Scientist: The target is the sulfurtransferase complex subunit TusB from a Candidatus Bathyarchaeota archaeon.

Target sequence: MLIILSKSPFVGDYASIFDMALRAVQKGEKVGVLHIHDSCTALTSDEYSKKLVDAGLNVYALKADCEARGLLKKIKKEVKIVDYQDWVKLVMDEYDRIVSWT

Starting binder sequence: MSSEEIEELKKEVKEFVRELKELYEKVIELAKEDGDDELIRKLSVIVYFGADLIYDKAKQQEYEGSVSLDDVREIASAFKEAFEKAYKKYQ

Predicted complex (target, then binder):
């Protein structure tokens, strides 16, 4: 399951997203969280990024959105920075189902 | 950004939308006939984010004047490749 997160996870509904991701991991599913737009700002937090990685989630950020917000040097090393071609491979090839959280 | 660069950007956006629409229509009809609901969802995600990424780049250019035409070309190339790859399933 690839979760595409557009809004900051600190705007209301993060607990629901995280709970859904954990349930999928517990069932043995490969789970990733792709951060686009404003959600990329959360990835400058060690606490947030570590929580996702420690839960067994693959953590991605779209390079273009990080660059547009001046975040690229501030994002934690555990986060996989992806370009547009990598993003397409994630959606089309790497995950069996997609969930958009916009 | 020069008026020539702005007109070139507009042409690239129009061509991107046209090419995506043509490929999307071909592949989505085949996926519906096949009953591949997950491929339909993946293609819909690509179309949605393609339009959204292009819109954000155009808006960013209007606001900041810094959007590169290369970014639009990269987005168009990546999404067109995704639809062509999906189309190969039915060749």
């Amino acid at each position: 399951m690839l979760i595409i997160l557009s809004k900051s996870p600190f705007v209301g509904d993060y607990a629901s997203i995280f709970d859904m991701a954990l349930r999928a991991v517990q069932k043995g599913e490969k789970v990733g969280v792709l951060h686009i737009h404003d959600s990329c700002t959360a990835l400058t937090s060690d606490e947030y990024s570590k929580k996702l990685v420690d839960a067994g989630l693959n953590v991605y950020a779209l390079k273009a959105d990080c660059e547009a917000r001046g975040l690229l040097k501030k994002i934690k090393k555990e986060v996989k920075i992806v370009d547009y071609q990598d993003w397409v491979k994630l959606v089309m090839d790497e995950y069996d189902r997609i969930v958009s959280w916009t | 950004m020069s008026s020539e660069e702005i007109e070139e950007l507009k042409k690239e956006v129009k061509e991107f939308v046209r090419e995506l629409k043509e490929l999307y229509e071909k592949v989505i009809e085949l996926a519906k006939e096949d009953g591949d609901d997950e491929l339909i969802r993946k293609l819909s995600v690509i179309v949605y984010f393609g339009a959204d990424l292009i819109y954000d780049k155009a808006k960013q250019q209007e606001y900041e004047g810094s959007v590169s035409l290369d970014d639009v070309r990269e987005i168009a190339s990546a999404f067109k490749e995704a639809f062509e790859k999906a189309y190969k399933k039915y060749q």

Colleague: All structures and binding changes here are computed predictions, not laboratory measurements.

Scientist: How does the binder variant E38Y+K57Y fare against the starting design, our reference?

Colleague: About equally in the prediction, so the reference stays. On helix 2, Y38 keeps the glutamate's contact with target D96 and adds target R97, while position 57 only grazes the target either way. Binder R41 gains a hydrogen bond to target S100, without evident benefit.

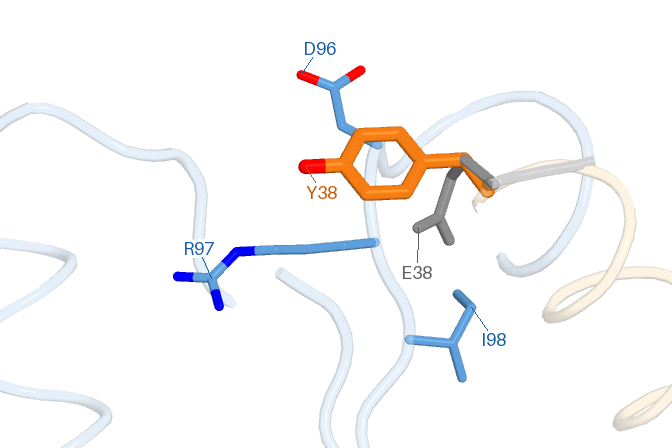
E38Y, with the old side chain gray, the new one orange, and target D96, R97 and I98 blue. These views use one predicted model apiece and draw its polar contacts as dashes; the discussion ignores those that don't recur across predictions.

Scientist: Does E33K+E38Q weaken the interaction?

Colleague: No, the modelled interaction is essentially unaffected, and neither substitution is kept. Position 33, on helix 1, has no steady target contact with either charge. Q38 rests against target R97 instead of D96, which suggests some tolerance here.

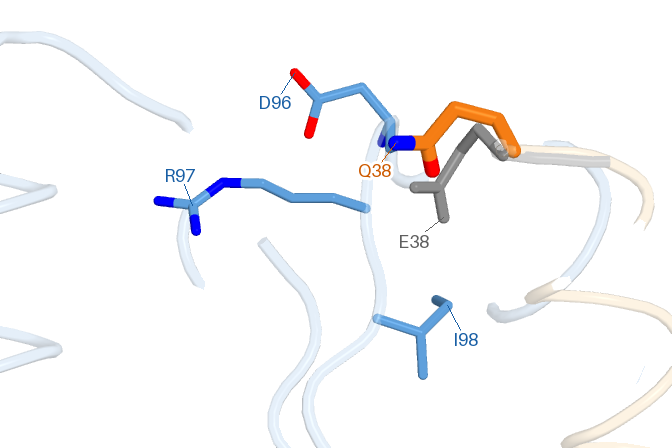
E38Q beside target D96, R97 and I98.

Scientist: After E38K+F49H, does the binder bind more or less avidly?

Colleague: More avidly, the prediction suggests, and this becomes the reference. On helix 2, H49 retains the phenylalanine's packing against target I4, I36 and W87, and its polar ring adds a hydrogen bond to target S100. K38 only brushes target D96, but removes a negative charge beside it. Either substitution could be responsible.

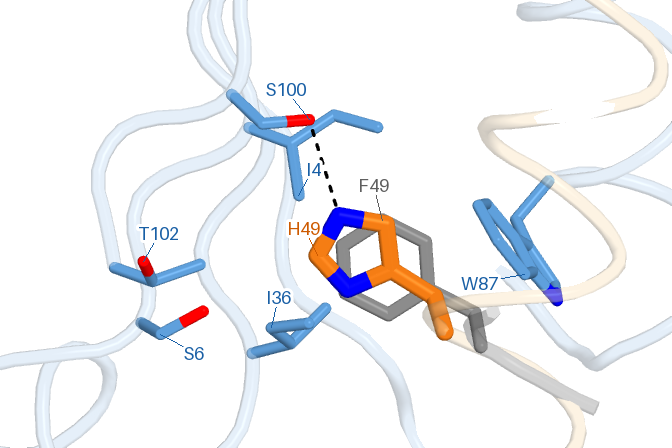
F49H among target I4, I36, W87 and S100.

Scientist: How does L53Q fare against that reference?

Colleague: Far better in the prediction, so it is carried forward. The helix 2 leucine lies against target H37, L62 and W87. Glutamine packs against target Y84 and W87 and hydrogen-bonds to D65 and Y84. Its amide probably satisfies polar groups that a hydrocarbon cannot.

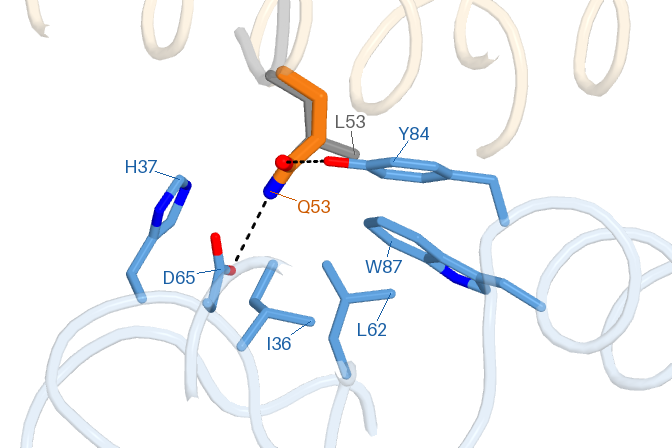
L53Q among target H37, L62, D65, Y84 and W87.

Scientist: Does R41H weaken the interaction?

Colleague: Probably, according to the prediction, so R41 stays. Both residues hydrogen-bond from helix 2 to the backbone of target I98, so the contacts don't explain the difference.

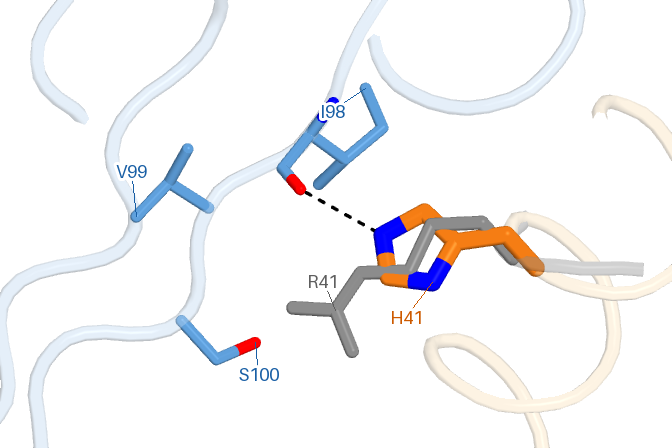
R41H beside target I98, V99 and S100.

Scientist: After Q53F, is binding stronger or weaker?

Colleague: It is predicted to be far weaker, and Q53 stays. Phenylalanine packs broadly against target I36, H37, L62, Y84 and W87, but loses the hydrogen bonds to D65 and Y84. The extra nonpolar contact apparently cannot compensate.

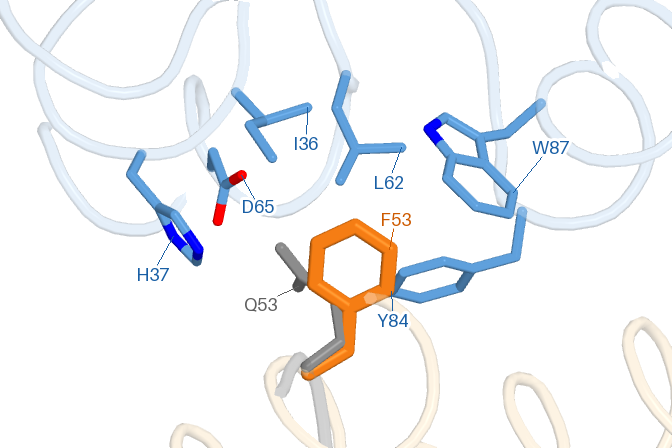
Q53F among target I36, H37, L62, D65, Y84 and W87.

Scientist: And how does Q53M fare?

Colleague: Also far worse in the prediction, and it is dropped. Methionine is flexible and nearer glutamine's size, and it fits against target L62, Y84 and W87. Yet it lacks the same hydrogen bonds, pointing to polarity more than bulk.

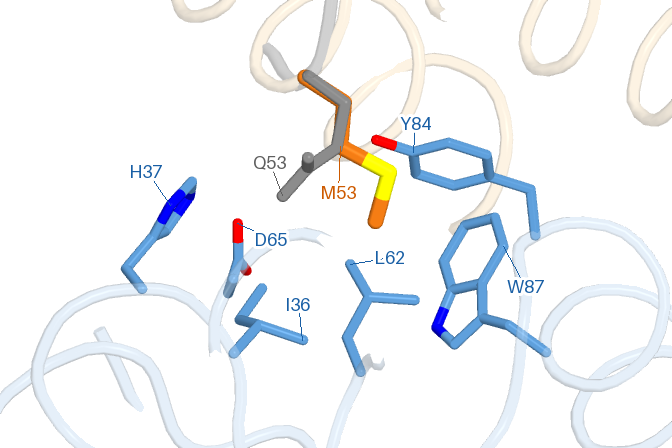
Q53M among target L62, D65, Y84 and W87.

Scientist: Does K42L+E74M weaken the interaction?

Colleague: Yes, predicted binding falls sharply, so neither is kept. On helix 2, K42 hydrogen-bonds to the backbone of target V91, M92 and Y95, plausibly capping a helix end. Leucine preserves the packing but cannot make those bonds. On helix 3, M74 loses the glutamate's contact with target Y84, so both substitutions may contribute.

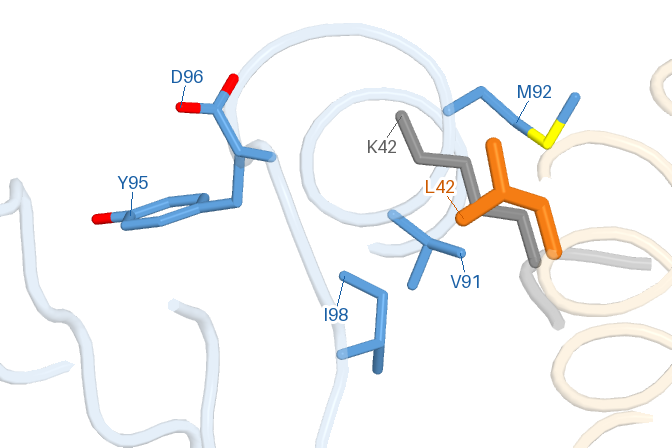
K42L beside target V91, M92 and Y95.

Scientist: After D52Q+D56L, does the binder hold on more or less avidly?

Colleague: Far less avidly, as modelled, and the reference stands. On helix 2, D52 hydrogen-bonds to target H37 and D56 leans against it, whereas their replacements hardly reach it. Losing that hold seems to outweigh any relief from removing binder D56's negative charge near target D65.

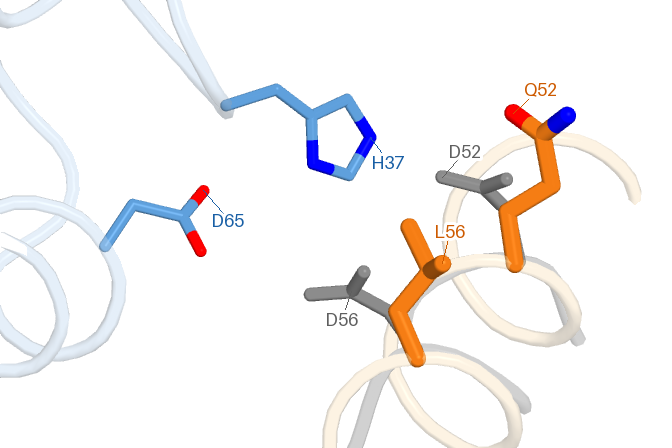
D52Q+D56L beside target H37 and D65.

Scientist: How does K38P+L43V compare with the reference?

Colleague: It is computed to be far worse and is discarded. In the current reference, K38 forms a salt bridge with target D96 and L43 skims target M92; neither replacement makes steady contact. Proline may also disturb helix 2, though its effect isn't isolated.

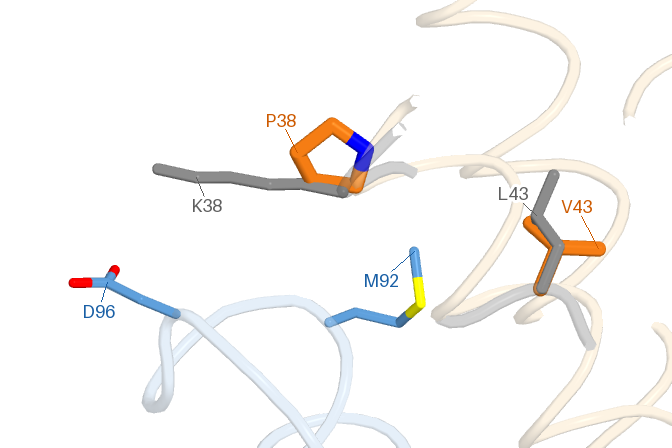
K38P+L43V near target M92 and D96.

Scientist: Does I75F+E81K weaken the interaction?

Colleague: Yes, greatly in the prediction, so both are rejected. On helix 3, F75 still meets target Y84, while K81 loses a marginal contact with target Q85. Binder F79 loses contact with target Y84, and binder I46 with target V88, so the larger ring may disrupt nearby packing.

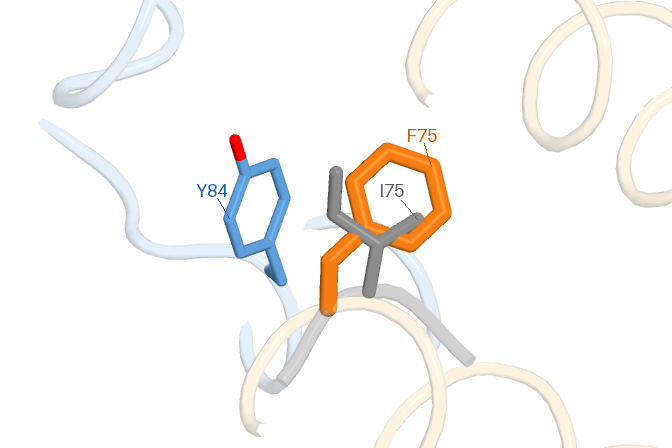
I75F beside target Y84.

Scientist: With I75K+E81R, is binding tighter or looser?

Colleague: The model makes it far looser, and the reference holds. K75 still lies against target Y84, and R81 only grazes target Q85. Binder D52 loses its hydrogen bond to target H37, and binder I46 again parts from target V88. Position 75 may need a compact hydrophobic residue, but both variants also change position 81.

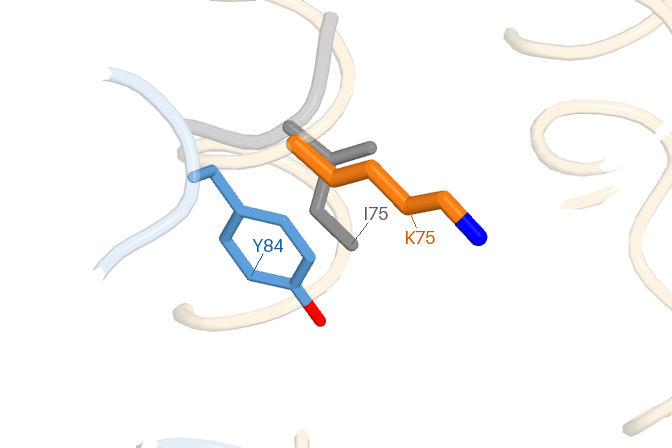
I75K beside target Y84.

Scientist: How does K38M+Q53L fare?

Colleague: Far worse by prediction, so neither is kept. M38 touches target D96 without the salt bridge, and L53 gives up the hydrogen bonds to target D65 and Y84. Since L53Q alone brings a large predicted gain, reversing it probably explains much of this loss.

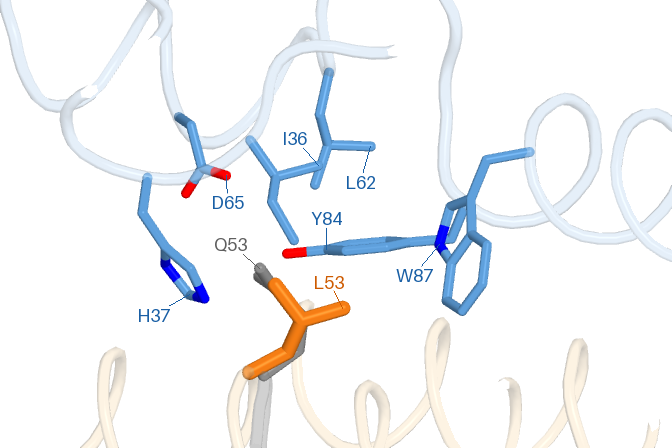
Q53L among target L62, D65, Y84 and W87.

Scientist: Does E64R+D71L weaken the interaction?

Colleague: No, the predicted interaction tightens, and this becomes the reference. Position 64, on helix 2, makes no steady target contact before or after. On helix 3, L71 just reaches target Y84, where aspartate has no steady contact, and binder K57 now settles against target A64. These small changes don't clearly explain the gain or assign it to either substitution.

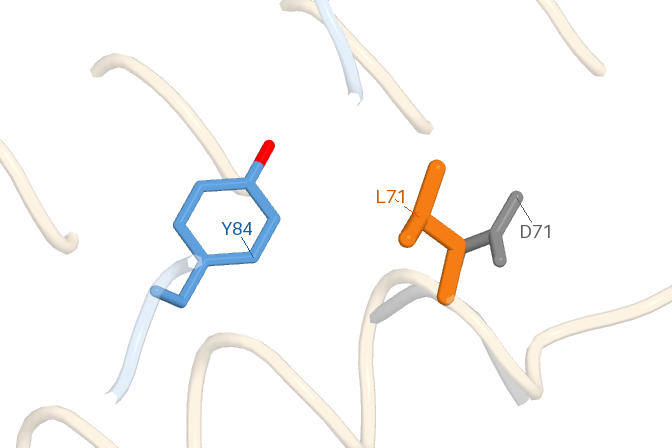
D71L near target Y84.

Scientist: After E74A, does the binder bind more or less avidly?

Colleague: Less avidly, the model suggests, so E74 stays. The glutamate rests against target Y84, which the short alanine scarcely reaches, so side-chain reach may matter here. Binder K38 also loses its salt bridge to target D96.

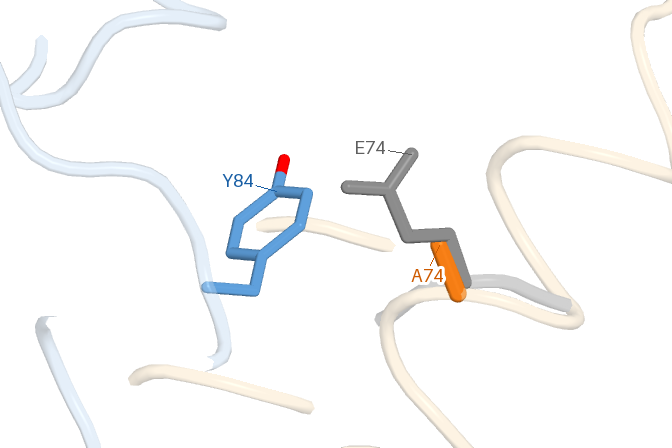
E74A beside target Y84.

Scientist: How does L43R+H49M fare against the reference?

Colleague: Far worse in the prediction, and it is set aside. In the reference, L43 merely brushes target M92, while H49 packs against target I4 and W87 and hydrogen-bonds to S100. Methionine cannot replace that bond, but the variant can't be placed reliably on the target, so its contacts and the cause remain uncertain.

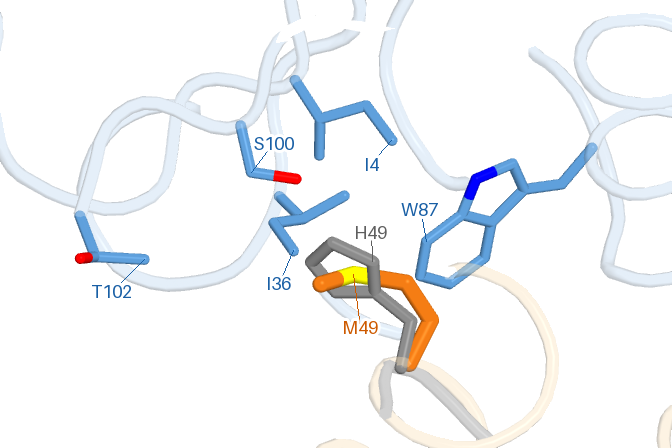
H49M with target I4, I36, W87 and S100.

Scientist: Does I40V weaken the interaction?

Colleague: No, computed binding is essentially unchanged, and the reference keeps I40. Neither residue at this helix 2 position steadily touches the target. Binder K38 loses its packing and salt bridge with target D96, which suggests that pairing is dispensable.

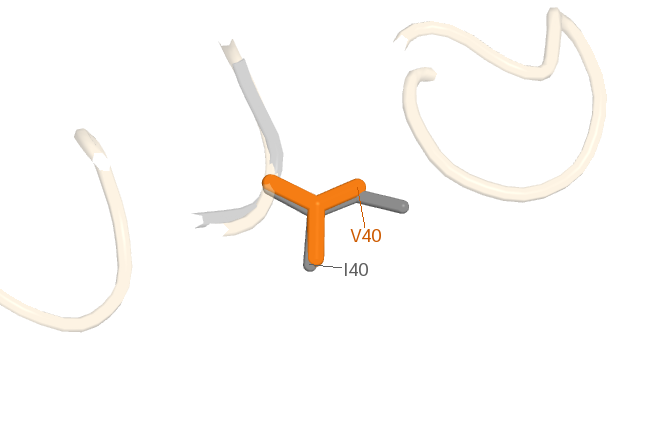
I40V in close-up, with no target residue near enough to draw.

Scientist: After S66N, is binding stronger or weaker?

Colleague: Apparently neither; predicted binding looks unchanged, and S66 stays. This binder loop position has no steady target contact with either small polar side chain.

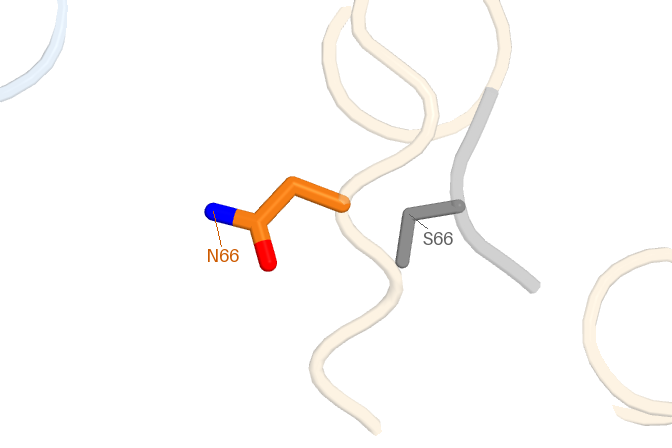
S66N in close-up, with no target residue near enough to draw.

Scientist: Which design comes out best overall?

Colleague: The one carrying E38K+F49H+L53Q+E64R+D71L. It is predicted to bind far better than the start, with a confidently modelled interface.

Its sequence: MSSEEIEELKKEVKEFVRELKELYEKVIELAKEDGDDKLIRKLSVIVYHGADQIYDKAKQQEYRGSVSLDLVREIASAFKEAFEKAYKKYQ

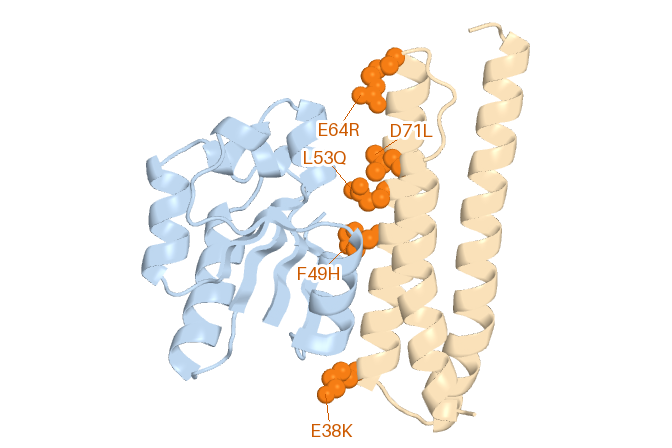
The final complex, with the target pale blue, the binder pale orange, and side chains that differ from the start as orange spheres.

Scientist: What does this target want from a binder?

Colleague: The predictions favor hydrophobic packing combined with well-placed hydrogen bonds. The clearest case is binder Q53, whose amide bonds to target D65 and Y84. Paired substitutions also support, less directly, lysine at 42 for the target backbone at V91, M92 and Y95, histidine at 49 for target S100, and aspartates at 52 and 56 beside target H37. Arginine is probably preferable to histidine at 41.

Binder V45, I46, I75, A78 and F79 supply nonpolar packing across target Y84, W87, V88, V91 and I98, and binder E74 suits target Y84 better than alanine does. Binder R64 and L71 are favored as a pair, for unclear reasons.

The predictions argue most clearly against a hydrophobic residue at binder position 53, even one that touches more of the target. With less certainty, they disfavor nonpolar replacements at 42, 49 and 56, proline at 38, and an aromatic or charged residue at 75.